Researcher: This site mixes acidic and basic side chains with aromatic rings, cysteines and exposed backbone, much of it in loops. How does an antibody meet those charges while fitting closely against the nonpolar parts? The target is an MJ0042 family finger-like domain-containing protein from Actinomycetes.

Its sequence is: MDPTGDNPTRDPVAHGYQEAYQDGNALAGPLAEIFAVDVTAAVSRCAHCRSEGPVAGLRVYGRATALVARCPHCDGVVLRLVRAPDTAWLDMSGSLALAVPLGRA

The starting antibody Fv, numbered sequentially along each chain, is: VH: EVQLQESGPSLVKPSQTLSLTCSVTGDSITRNLWNWIRKFPGNKLEYMGYIDEYGDTFYNPSLESRISITRDTSKNQYYLQLNSVTTEDTATYFCARFDYRTLLLYWGQGTTLTVSS VL: QAVVTQESALTTSPGETVTLTCRSSTGAVTEENGANWVQEKPDHLFTGLIGGISNRMPGVPARFSGSLIGDKAALTITGAQTEDEAIYFCALRYDRVWVFGGGTKLTVL

Modeller: All structures and binding changes here are predictions from a model, not measurements. At the start, heavy CDR-H2 faces target R70 and R80, CDR-H3 gathers around target C74, and the light chain reaches target Y21, R59 and Y61.

Researcher: The first variant changes heavy CDR-H2: G to S at position 55 and D to Y at position 56. What happens?

Modeller: Computed binding goes up, and both mutations carry forward. Heavy D56 forms a salt bridge with target R80. Tyrosine keeps a hydrogen bond there and also rests against target A14, Y17, V68 and R80. Heavy S55 just grazes target H15, while heavy Y59 and E64 gain contact with target Q18. The ring's broader reach is a plausible cause, though neither mutation is isolated.

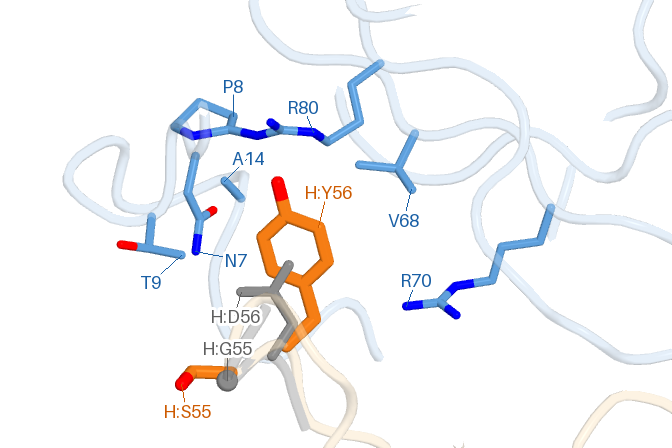
Heavy G to S at position 55 and D to Y at position 56 near target A14, V68 and R80, with the old binder overlaid on the new pose, old side chains gray, new ones orange and target residues blue. In every panel, a dashed line is a polar contact in that particular model; the text goes by what most predictions agree on, which may be fewer bonds.

Researcher: What about heavy Y to W at position 54 with T to I at position 57?

Modeller: Computed binding goes down sharply, and the model cannot place the antibody reliably. In the best design so far, heavy Y54 lies against target V77 and R80 and hydrogen bonds to D91 and S93. Tryptophan is larger and lacks the hydroxyl. Heavy T57 bonds to target Q18 through backbone, which isoleucine retains, so I suspect position 54 more.

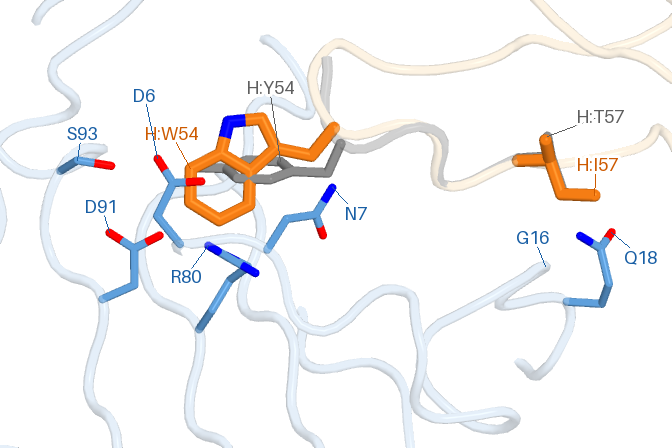
Heavy Y to W at position 54 and T to I at position 57, overlaid on the earlier pose near target Q18, D91 and S93.

Researcher: And in the light chain, M to V at position 57 with R to K at position 93?

Modeller: Computed binding goes up, making this the best design so far. Light position 57, in CDR-L2, has no lasting target contact either way. In CDR-L3, K93 keeps arginine's hydrogen bond to the target H73 backbone but gives up contact with C74. Heavy Y50 and F58 now lean on target Y17, and heavy Y56 on D11. The slimmer lysine may let the interface settle differently, but the pair shares the credit.

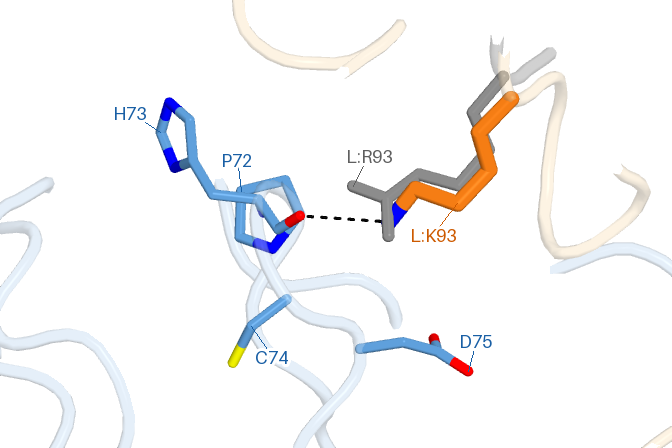
Light R to K at position 93 beside target H73, C74 and D75.

Researcher: How does heavy Y to F at position 56 fare alongside F to L at position 98?

Modeller: There is a large drop in computed binding, with no dependable pose. Phenylalanine lacks the hydroxyl that heavy Y56 offers target D11 and R80. Leucine removes the CDR-H3 ring resting on target C74. Either loss could matter.

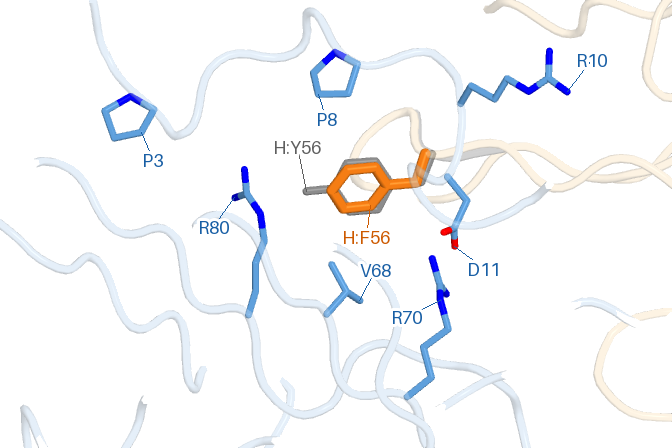
Heavy Y to F at position 56 near target D11, V68 and R80.

Researcher: Suppose heavy CDR-H3 takes F to S at position 98 and R to T at position 101?

Modeller: Computed binding goes far down, and the placement becomes uncertain. Heavy R101 sits near target R50, so threonine might relieve repulsion, but serine strips away the ring covering target C74. Both variants replacing heavy F98 fare badly, which suggests the ring matters, although each includes another mutation.

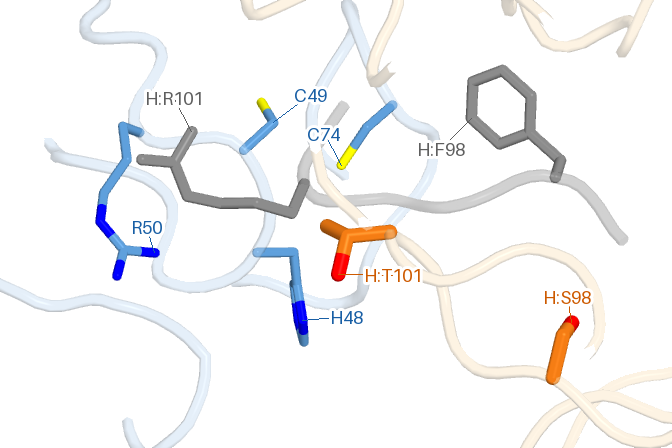
Heavy F to S at position 98 and R to T at position 101 near target R50 and C74.

Researcher: What comes of heavy Y to H at position 54 with light D to Y at position 95?

Modeller: Down goes computed binding, by a wide margin, leaving no trustworthy structure. Histidine may be too short to reach target D91 and S93 as heavy Y54 does. Light D95 touches target Y21 and hydrogen bonds to Y61, and tyrosine could crowd that spot. I cannot separate the effects.

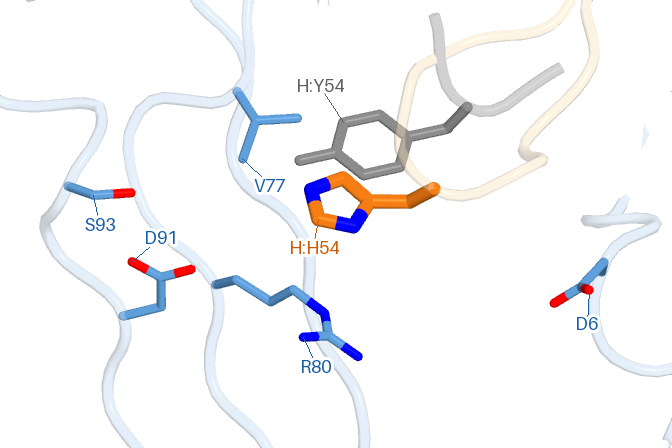
Heavy Y to H at position 54 near target V77, D91 and S93.

Researcher: And heavy E to R at position 53 alone?

Modeller: Computed binding goes down. This CDR-H2 glutamate only brushes target D6, H48 and V77, whereas arginine forms a salt bridge with D6. However, heavy Y50 and F58 lose target Y17, and light K93 ends up near the similarly charged target R59. The new bridge apparently does not repay those shifts.

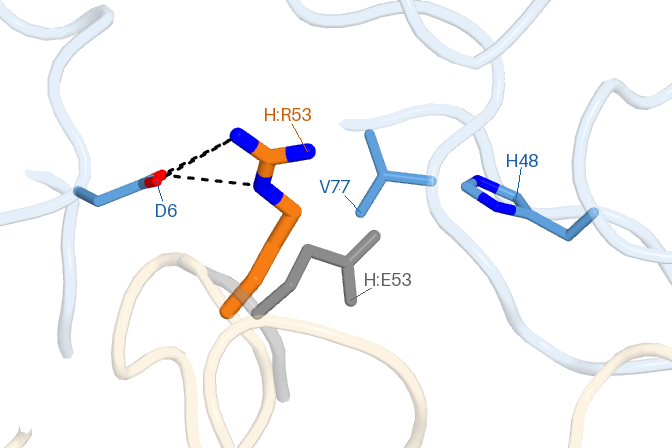
Heavy E to R at position 53 near target D6, H48 and V77.

Researcher: In light CDR-L3, what about D to V at position 95 with R to H at position 96?

Modeller: The pair sends computed binding down. Valine touches target Y21 and R59 but cannot hydrogen bond to Y61. Histidine bonds to target Y61 and D75 and avoids arginine's proximity to R70, yet loses the bonds to the Y17 and E19 backbone. Heavy Y50 and Y56 also leave target Y17, so a looser hold on that loop may be the cost.

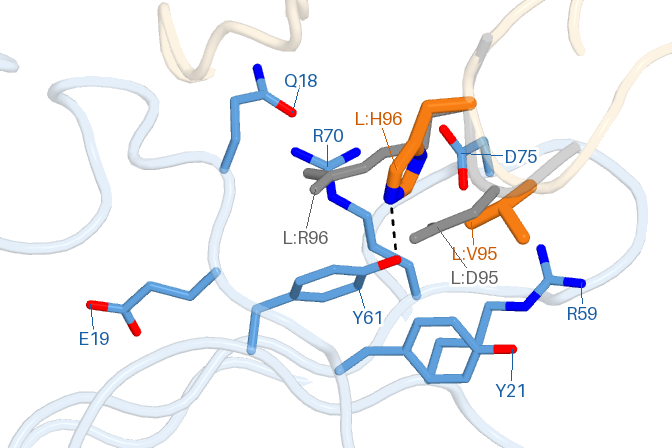
Light D to V at position 95 and R to H at position 96 near target E19, Y21, Y61 and D75.

Researcher: What does heavy Y to R at position 56 do?

Modeller: Computed binding goes down steeply, without a credible pose. Arginine could in principle pair with target D11, but it replaces the ring lying against Y17, V68 and R80 with a positive charge near R80 and R70. Repulsion and poorer fit probably both contribute.

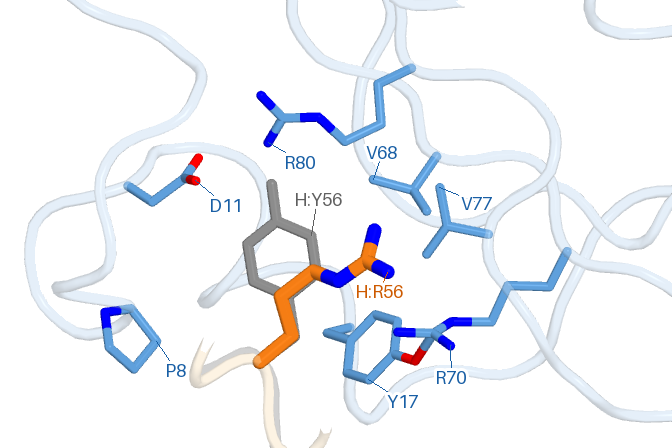
Heavy Y to R at position 56, overlaid on the earlier pose near target D11, R70 and R80.

Researcher: And heavy Y to D at position 56 with light K to N at position 93?

Modeller: Computed binding goes a long way down, and no arrangement is convincing. Aspartate gives up the ring's contacts, while the shorter asparagine may miss the target H73 backbone. The starting design does bind in the model with heavy D56, so aspartate alone may not explain the collapse.

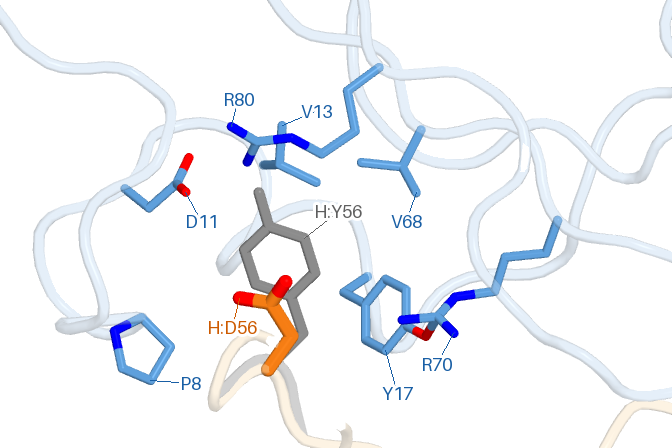
Heavy Y to D at position 56, overlaid on the earlier pose near target D11, Y17 and R80.

Researcher: How about heavy L to V at position 103, in CDR-H3?

Modeller: With valine, computed binding goes down. Leucine reaches target C74, and valine, a carbon shorter, makes no stable contact. Heavy Y50 and F58 also lose target Y17, and light R96 its bond to Y61. Nonpolar reach seems important here.

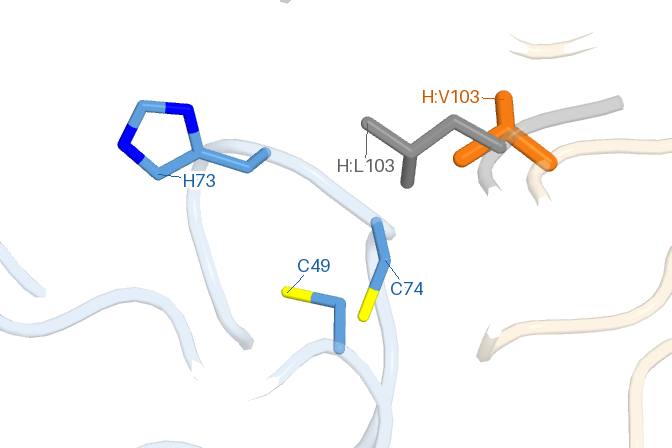
Heavy L to V at position 103 near target H73 and C74.

Researcher: What follows from heavy Y to F at position 50, in CDR-H2?

Modeller: Computed binding goes up, and this becomes the best design so far. Tyrosine touches and hydrogen bonds to target Y17 and D75, while phenylalanine lies against R70 instead. Heavy F58 loses target Y17, but light R96 is no longer close to target R70. Eased repulsion, or not having to bury a hydroxyl, may outweigh the lost bonds.

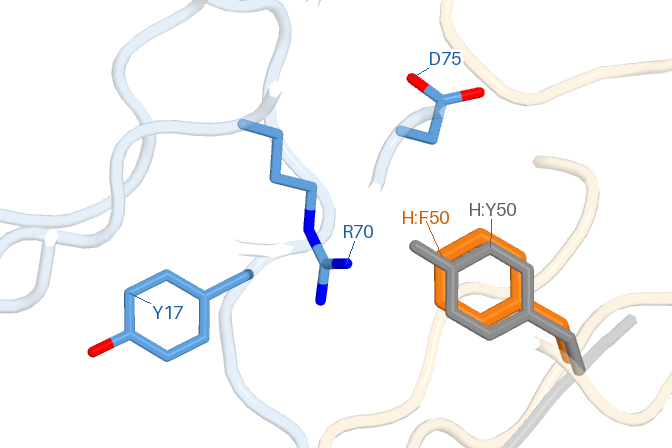
Heavy Y to F at position 50 among target Y17, R70 and D75.

Researcher: And heavy L to F at position 33, in CDR-H1?

Modeller: Computed binding goes down heavily, and the model finds no reliable fit. Leucine only skims target R70, C74 and D75, so lost contacts explain little. The larger, rigid ring may simply lack room.

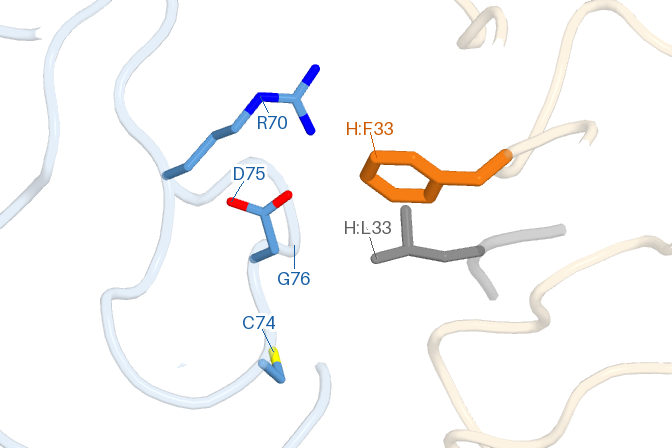
Heavy L to F at position 33 near target R70, C74 and D75.

Researcher: What about heavy F to S at position 58?

Modeller: That takes computed binding down. The CDR-H2 ring rests on target Q18, and serine keeps no regular contact. Heavy T57 loses its bond to Q18, heavy Y56 leaves target Y17, and light R96 loses the target E19 backbone. The ring probably steadies this loop for its neighbours.

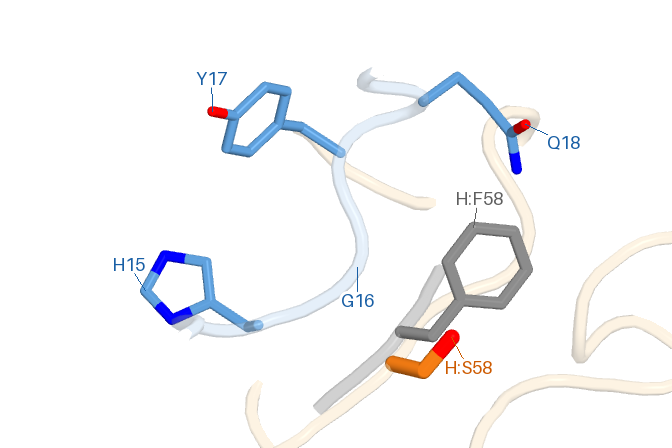
Heavy F to S at position 58 beside target Y17 and Q18.

Researcher: And heavy Y to L at position 56?

Modeller: Computed binding goes down. Leucine retains target V68 but loses A14, Y17 and the hydrogen bonds to D11 and R80. Heavy T57 and F58 also let go of target Q18. Nonpolar bulk seems to do only part of tyrosine's job.

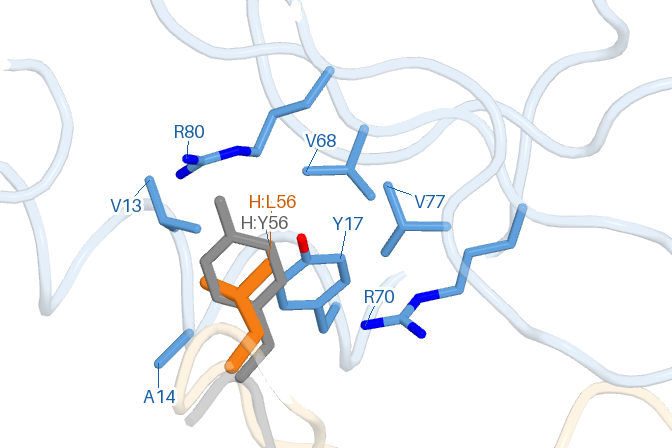
Heavy Y to L at position 56 near target A14, Y17, V68 and R80.

Researcher: Which design comes out best overall?

Modeller: The one combining heavy Y to F at position 50, G to S at position 55 and D to Y at position 56 with light M to V at position 57 and R to K at position 93. Its computed binding is far above the start, with a confidently predicted interface.

Its sequence is: VH: EVQLQESGPSLVKPSQTLSLTCSVTGDSITRNLWNWIRKFPGNKLEYMGFIDEYSYTFYNPSLESRISITRDTSKNQYYLQLNSVTTEDTATYFCARFDYRTLLLYWGQGTTLTVSS VL: QAVVTQESALTTSPGETVTLTCRSSTGAVTEENGANWVQEKPDHLFTGLIGGISNRVPGVPARFSGSLIGDKAALTITGAQTEDEAIYFCALKYDRVWVFGGGTKLTVL

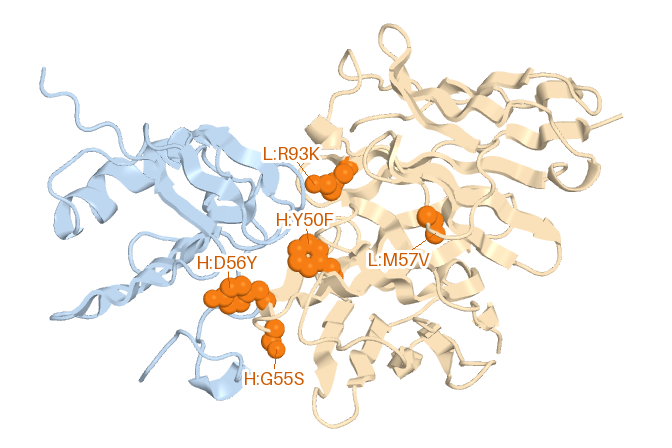
The whole final complex, with the target pale blue, the binder pale orange and side chains differing from the start as orange spheres.

Researcher: What does this target want from a binder?

Modeller: The predictions favor an aromatic heavy CDR-H2. Tyrosines at 54 and 56 both touch target R80, with Y54 bonding to target D91 and S93, and Y56 to D11 and R80. Phenylalanines at 50 and 58 cover target R70 and Q18, and heavy D52 pairs with R70. Target C74 is surrounded by heavy F98, Y100 and L103, with leucine preferred over valine.

The light chain supplies polar partners: E32 for target R59, K93 for D75 and the H73 backbone, D95 for Y61, and R96 for the Y17 and E19 backbone. Some of these preferences rest on paired mutations or contacts alone. The predictions argue against arginine at heavy 53 or 56, a ring at heavy 33, and smaller side chains at heavy 56, 58 or 103. An added salt bridge or hydrogen bond appears worthwhile only when the surrounding fit survives.